# Side-chain swaps in a nanobody against UPF0301 protein Ctha_0187

Target, Ctha_0187 from Chlorobiales: MLDDYASPKRGILLIAGAQLIDPNFKRSVVLLCEHNEEGTFGLILNKPLDINISEAIEDIEDWDIALHAGGPVQPNTVHVLHRLGDEIEDAIEVVDGVYWGGNYETIRSMINTRHASPDDFRFFLGYSGWGPGQLQQEIDQDSWYQAKATANVVFNPVYDRMWARALRAKGGDYAIIANTPEDPRMN

Starting nanobody (VHH): QVQLQESGGGLVQAGGSLRLSCAASGTKSSSNLMGWYRQAPGKEREFVATILSERIINYADSVKGRFTISRDNAKNTVYLQMNSLKPEDTAVYYCAVFILSLENKEYWGQGTQVTVSS

Computed backbone of the complex, before any changes:
């Protein structure tokens, strides 16, 4: 079982505590793509935007997958997670089978020649950022729980259940927290 | 060729309001991300607000509740309604258009001065 108060690192899921009310992060699950002395970079996995990537991103045709809000930082930037680290150079392995970024010409070519499946990719607008020491302070205040990420969780298309499922997978009292209603009037 | 024309800046007293407009030409369609950024003297340019659609809008924390971004796709124009202005809102405000792509192309206006007197 991963220690919720351990220092965060690349490949960890941050699971928002039920008391976290910031609209950007309420009920969110965040994949940490980088953590170092300068800070932390993450992508929210479960906040789809009401737009498909083919509608929003130039040079992508016919892919019927949602663009996600990766976080509130630099909302003008596009970020990519994918399964294709052996085929897309310069990608960073976040966990086994999950890659972040890589050579954009190669990514575009694989998409436009239909050599890759939409199921192998996720796209995000903006990112989640923490300055030095900031994330640890939020962890120490019980704003986030931690779990190890897996490719199956990262690429699971059932986004509206991700938060509760991540908590139930931790077991014990976390499964009780997973039953907390999002709106107290809606049970 | 993308061209951006800002208007609506000026001098206003603290607590007042201004509305900025930015007309874009040479871009396709309603799918472009449009936004406003600002730069105070001696500071780096900072994000203010972006809009992709009526349901996909982002604000900097410092302006939430006071500023409202909107767009008119027929005129390819983005607006920034600035209410409850404070002296710290004083800056040159830049309109931006981002063609979202794996390369992220960006285009900027010349800027319009907003000055908030105390």
């Amino acid at each position: 079982m991963l220690d919720d108060y351990a220092s965060p690192k690349r490949g960890i899921l941050l699971i928002a505590g039920a008391q976290l009310i910031d609209p950007n992060f309420k009920r969110s699950v965040v994949l940490l793509c980088e953590h170092n002395e300068e800070g932390t970079f993450g992508l929210i996995l479960n906040k789809p935007l009401d737009i498909n990537i083919s509608e929003a991103i130039e040079d992508i045709e016919d892919w019927d997958i949602a663009l996600h809000a990766g976080g509130p930082v630099q909302p003008n930037t596009v970020h990519v997670l994918h399964r294709l680290g052996d085929e897309i150079e310069d990608a960073i392995e976040v966990v086994d089978g999950v890659y972040w970024g890589g050579n954009y010409e190669t990514i575009r070519s694989m998409i436009n020649t239909r050599h890759a499946s939409p199921d192998d990719f996720r796209f995000f607008l903006g990112y989640s950022g923490w300055g030095p020491g900031q994330l640890q302070q939020e962890i120490d205040q019980d704003s986030w729980y931690q779990a190890k990420a897996t490719a199956n969780v990262v690429f699971n298309p059932v986004y509206d259940r991700m938060w509760a499922r991540a908590l139930r997978a931790k077991g014990g009292d976390y499964a009780i927290i997973a039953n907390t209603p999002e709106d107290p009037r809606m049970n | 060729q993308v061209q951006l024309q800002e208007s609506g800046g000026g001098l206003v007293q603290a607590g007042g309001s201004l509305r900025l407009s930015c007309a874009a030409s040479g871009t396709k369609s309603s799918s472009n991300l449009m936004g406003w950024y600002r730069q105070a003297p001696g500071k780096e340019r900072e994000f203010v607000a972006t809009i992709l659609s009526e349901r996909i809008i982002n604000y900097a924390d410092s302006v939430k509740g006071r500023f409202t971004i909107s767009r008119d796709n027929a005129k390819n124009t983005v607006y920034l309604q600035m209410n409850s202005l404070k002296p710290e809102d004083t800056a040159v405000y830049y309109c931006a258009v981002f063609i979202l792509s794996l390369e992220n192309k960006e285009y900027w206006g010349q800027g319009t001065q907003v000055t908030v007197s105390s």

The site comprises the partly acidic target stretch L49–I60, the segment P75–V80, L125, and a helix bearing Y104 and I107. Initially, the binder's CDR2 covers target L49–I51, while framework F47 and Y37 meet target P75 and N76. CDR3 reaches target E58, V78, L125 and the helix.

All structures and outcomes are computed predictions, with nothing measured in the laboratory. Numbering is sequential along each chain rather than by an antibody scheme, and residues belong to the binder unless labelled as the target's. Each variant is made from the reference, the best design so far.

## 1. S31→K + S101→G

S31 in CDR1 grazes target E55 and A56, and S101 in CDR3 grazes target I57–D59 and V78. The predicted call on this pair is better, and both swaps are kept. K31 lies against target E55 and hydrogen-bonds to the backbone of target S54, while G101 makes only faint contact. Lysine's reach and charge may suit this acidic stretch, and glycine may relax the loop, but their contributions are not separated here.

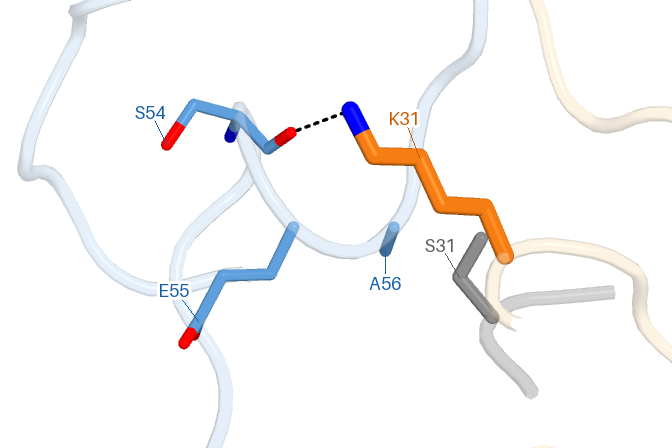
S31→K beside target S54, E55 and A56, with the old side chain gray, the new one orange and target residues blue. Throughout, dashed lines are the polar contacts of just the one model drawn; the discussion ignores those that don't recur across predictions.

## 2. L52→M

L52 in CDR2 rests on target I51. Our model estimates that the swap diminishes binding. M52 keeps that contact and adds target A56, while Y37 and T50 gain contacts with target N76 and P75, respectively. These additions do not explain the decline.

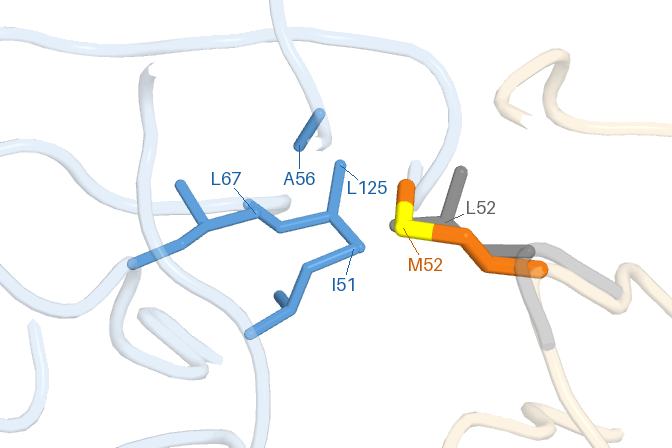
L52→M near target I51, A56, L67 and L125.

## 3. L100→K + L102→F

In CDR3, L100 contacts target V78 and L125 and shares a backbone hydrogen bond with target E58. L102 lies against target Y104, I107 and R108. With these swaps, the binder is predicted to rank far below the reference. No reliable bound arrangement emerges. Placing a charge among nonpolar side chains is a plausible cause, although the bulkier phenylalanine may contribute.

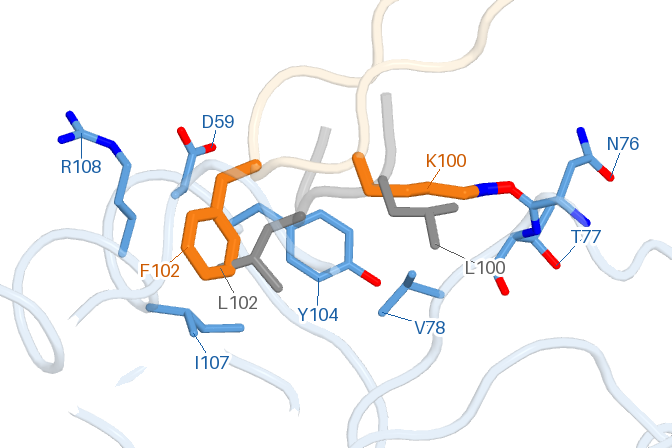
L100→K + L102→F near target V78, Y104, I107 and R108.

## 4. L102→Y

L102 meets the target helix at Y104, I107 and R108. The computed call on tyrosine is worse. Y102 retains only target Y104, and E103 loses its contact with that residue. A rigid, polar-tipped ring probably fits this surface less well than branched leucine.

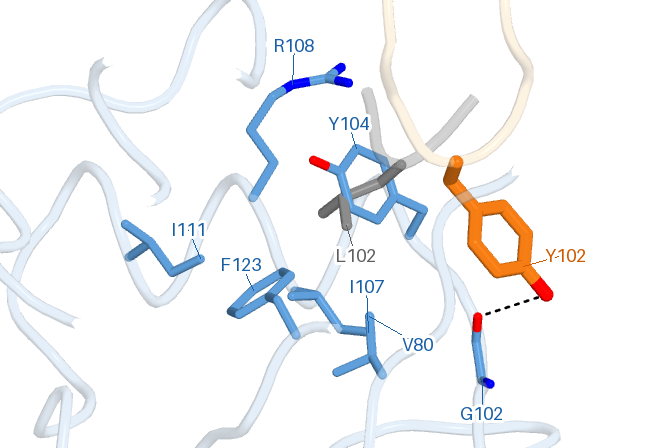
L102→Y near target V80, Y104, I107 and R108.

## 5. G101→I

G101 lightly brushes target I57, D59 and V78. Our model estimates that isoleucine greatly diminishes binding. The binder can no longer be placed with confidence. The loop may lack room for a branched side chain or need a backbone shape that glycine adopts more easily.

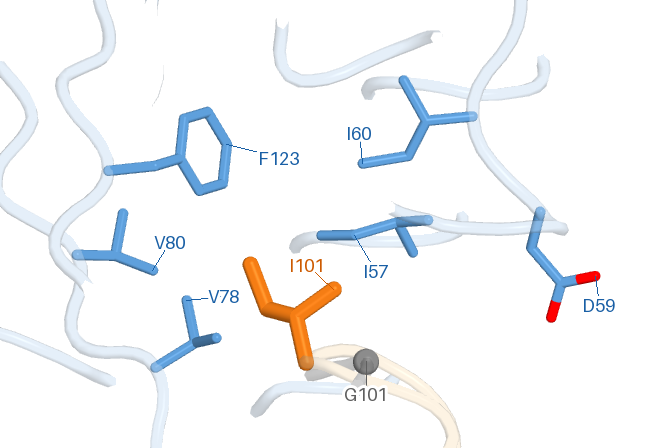
G101→I near target I57, D59, I60 and V78.

## 6. R55→Y + L102→A

R55 in CDR2 forms a salt bridge with target D50, and L102 sits on the target helix. With both replaced, the binder is expected to rank below the reference. Y55 finds no stable partner, A102 touches only target Y104, and E103 loses that contact. Losing either the charge pair or leucine's nonpolar reach could account for the result.

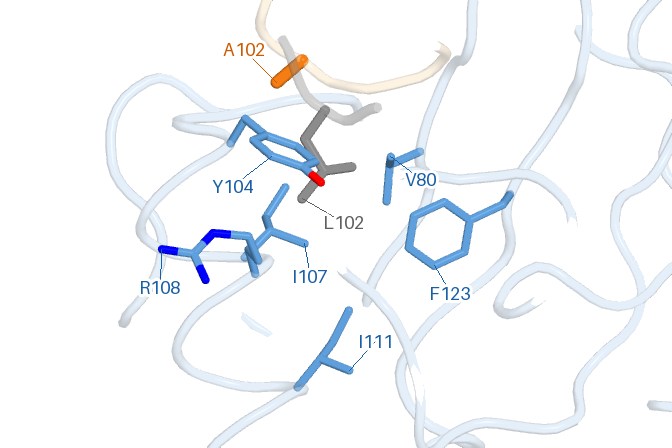
L102→A near target V80, Y104, I107 and R108.

## 7. T50→M + L52→Y

In CDR2, T50 skims target P75 and L52 contacts target I51. The predicted call is far worse. There is no dependable complex to inspect, but enlarging two nearby side chains may crowd this face of the binder.

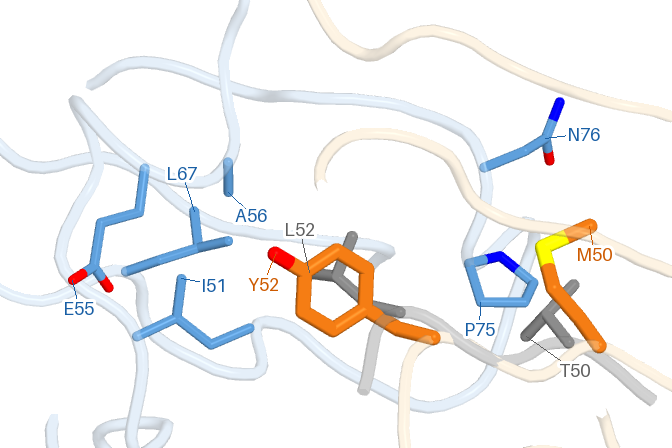
T50→M + L52→Y near target I51, A56, P75 and N76.

## 8. N104→Q

The binder's N104, in CDR3, makes marginal contact with target N76, T77 and V78. Our model estimates that the swap leaves binding about unchanged, and asparagine stays. Q104 still grazes target N76 and T77, so the longer amide apparently finds nothing new to hold.

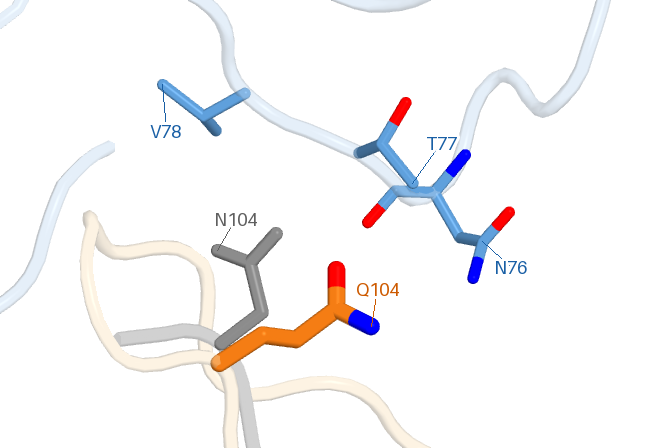
N104→Q beside target N76, T77 and V78.

## 9. I99→Y

I99 in CDR3 lies against target E58. With tyrosine here, the binder is predicted to rank above the reference, and the swap is carried forward. Y99 keeps the same partner, while K31 gains contacts with target I57 and E58 and a hydrogen bond to the backbone of target I57. The benefit may be indirect, with the ring helping to position the lysine.

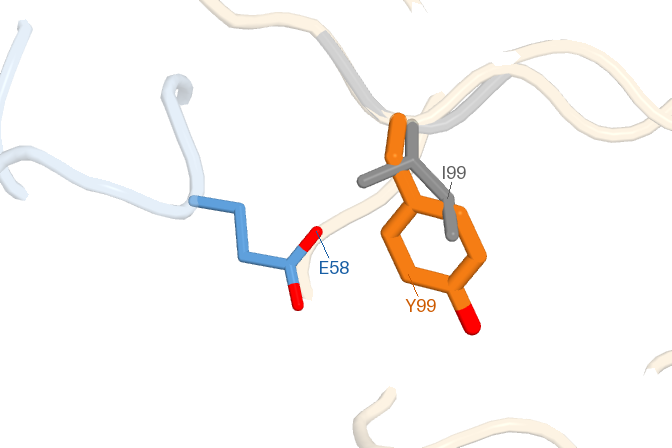
I99→Y beside target E58.

## 10. K31→R

K31 now runs along target E55–E58 and hydrogen-bonds to the target backbone at S54, I57 and I60. The computed call is no real difference, so lysine remains. R31 forms a salt bridge with target E58 and bonds to the target backbone at S54, E58 and I60. However, L100 loses its backbone bond to target E58, so gains and losses may cancel.

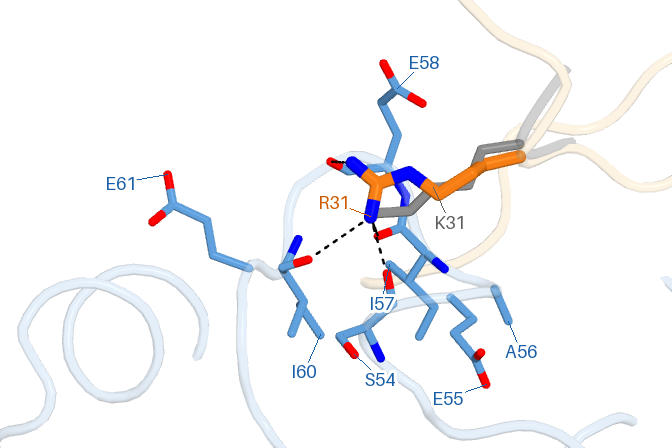
K31→R along target S54–E58 and I60.

## 11. F98→W

F98 in CDR3 rests against target N76. Our model estimates that tryptophan weakens binding. W98 touches the same residue, so the contacts leave the loss unexplained.

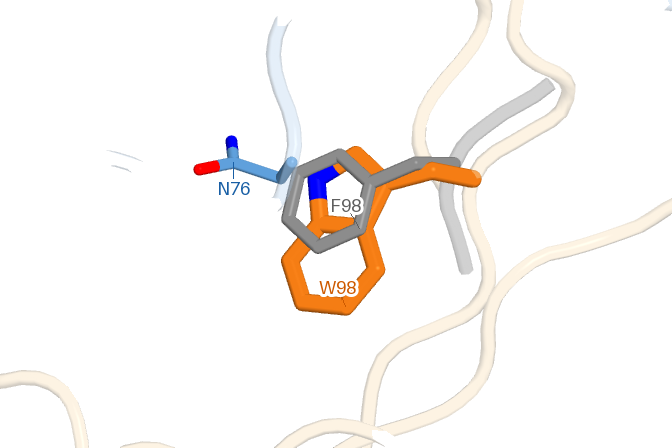
F98→W beside target N76.

## 12. L33→M + T50→V + N58→S + E103→D

L33 in CDR1 contacts target N76. In CDR2, N58 rests on target P75, which T50 only skims. E103 in CDR3 touches target Y104 and sits near the like-charged target E105. With these swaps, the binder is expected to rank above the reference, and all four are kept.

M33 spans target P75, N76 and L125, and both V50 and S58 lie against target P75. D103 retains target Y104 but approaches another acid, target D59. N104 gains contact with target T77 and a hydrogen bond to the backbone of target V78, while K31 and L102 shed some contacts. Fuller nonpolar packing around the target proline is a plausible reason, though no single swap can be credited.

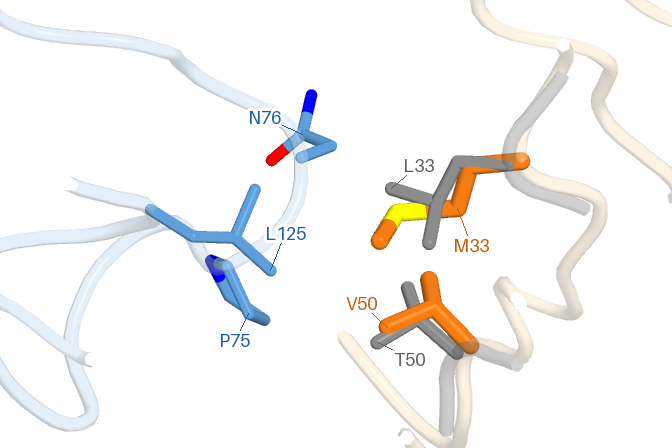
L33→M + T50→V near target P75, N76 and L125.

## 13. M33→V + I56→V + G101→S + D103→E

M33 spans target P75, N76 and L125, and I56 in CDR2 covers target L49 and I51. G101 brushes target I57 and V78, and D103 touches target Y104. The predicted call on this set is worse.

V33 reaches only target N76, whereas V56 keeps its partners. S101 meets target Y104, and E103 lies near target E105. L102 loses target I107, and N104 loses target T77 and V78. Shorter reach at position 33 and a shifted CDR3 may both contribute.

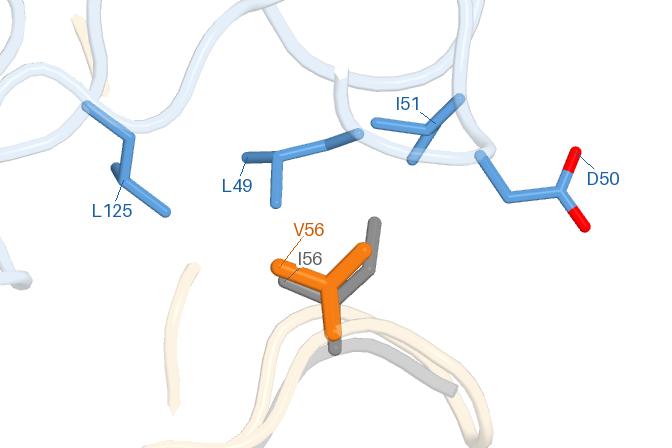
I56→V near target L49, D50, I51 and L125.

## 14. S53→R + F98→W

S53 in CDR2 has no persistent partner, and F98 contacts target N76. Our model estimates that the pair leaves binding about the same, and neither is adopted. R53 hydrogen-bonds to the backbone of target E55, and W98 stays on target N76. R55 moves its salt bridge from target D50 to target E55, while N104 releases target T77 and V78. Arginine may offset a cost of tryptophan, although that cost appears against an earlier reference.

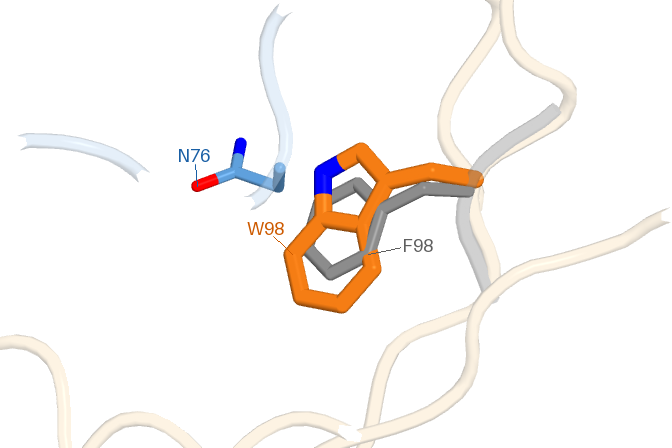
F98→W next to target N76.

## 15. E54→Q + G101→S

E54 in CDR2 makes no lasting contact, and G101 grazes target I57 and V78. With these swaps, the binder is predicted to rank below the reference. Q54 remains unengaged, S101 brushes target I57 and D59, and N104 again loses target T77 and V78. Other variants at position 101 point toward serine as the cause, but the charge change at position 54 cannot be excluded.

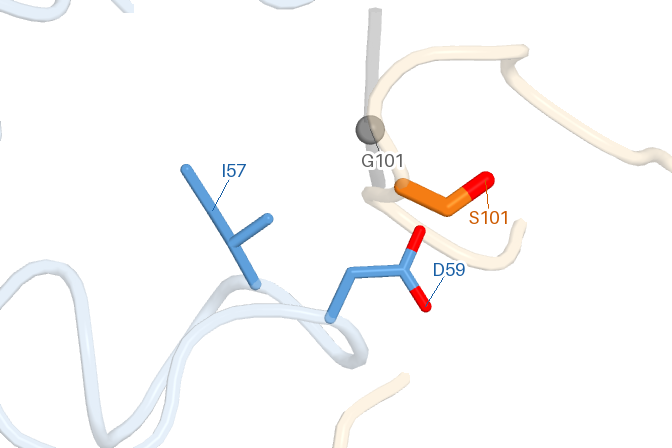
G101→S near target I57 and D59.

## 16. F98→I + L100→F + G101→E + D103→Q

F98 contacts target N76, and L100 covers target N76, V78 and L125. G101 skims target I57 and V78, while D103 touches target Y104. The computed call on this CDR3 set is far worse. No trustworthy placement results. Glutamate may bring unwelcome bulk and charge near target D59, but any of the swaps could contribute.

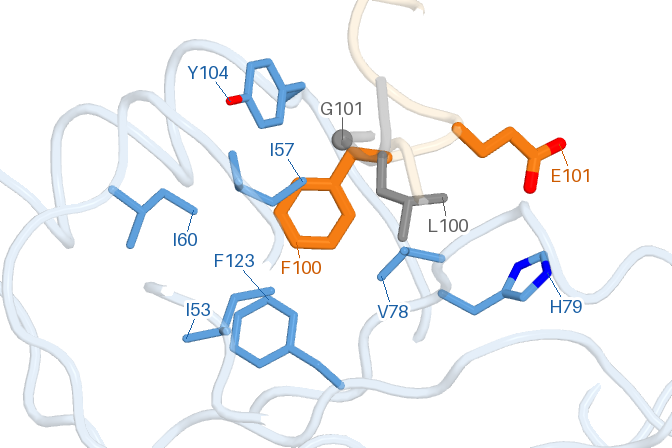
L100→F + G101→E near target I57, I60, V78 and F123.

## The best design and what the predictions favor

Variant 12 is the best overall and is predicted to rank far above the starting nanobody. It carries S31→K + L33→M + T50→V + N58→S + I99→Y + S101→G + E103→D.

Final sequence: QVQLQESGGGLVQAGGSLRLSCAASGTKSSKNMMGWYRQAPGKEREFVAVILSERIISYADSVKGRFTISRDNAKNTVYLQMNSLKPEDTAVYYCAVFYLGLDNKEYWGQGTQVTVSS

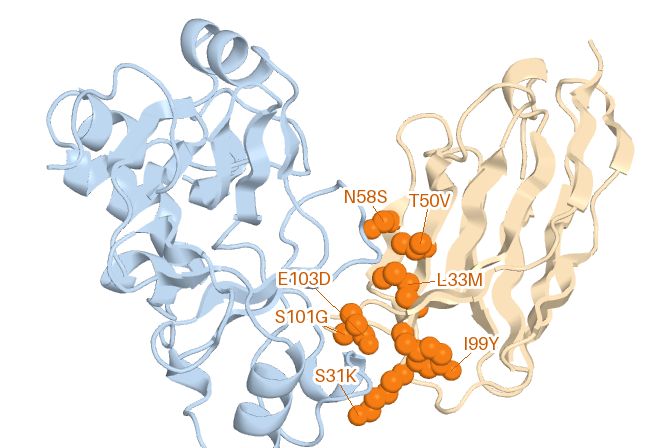
The whole final complex, with the target pale blue, the binder pale orange and side chains that differ from the start as orange spheres.

The predictions favor a leucine–glycine–leucine run in CDR3. L100 covers target N76, V78 and L125, G101 adds no bulk, and L102 meets target V80, Y104 and I107. Around target P75 and N76, they favor largely nonpolar packing from M33, F47, V50 and F98, with a hydrogen bond from Y37. L52 and I56 supply aliphatic cover for target I51 and L49.

Polar contacts complete the modelled interface. Position 31 suits lysine or arginine reaching the backbone of the acidic stretch, R55 pairs with target D50, and N104 bonds to the backbone of target V78. Tyrosine is preferred to isoleucine at position 99.

Single swaps argue against isoleucine at 101, tyrosine at 102, methionine at 52 and tryptophan alone at 98. With less certainty, combined swaps argue against lysine or phenylalanine at 100, serine or glutamate at 101, alanine or phenylalanine at 102, and enlarging positions 50 and 52 together.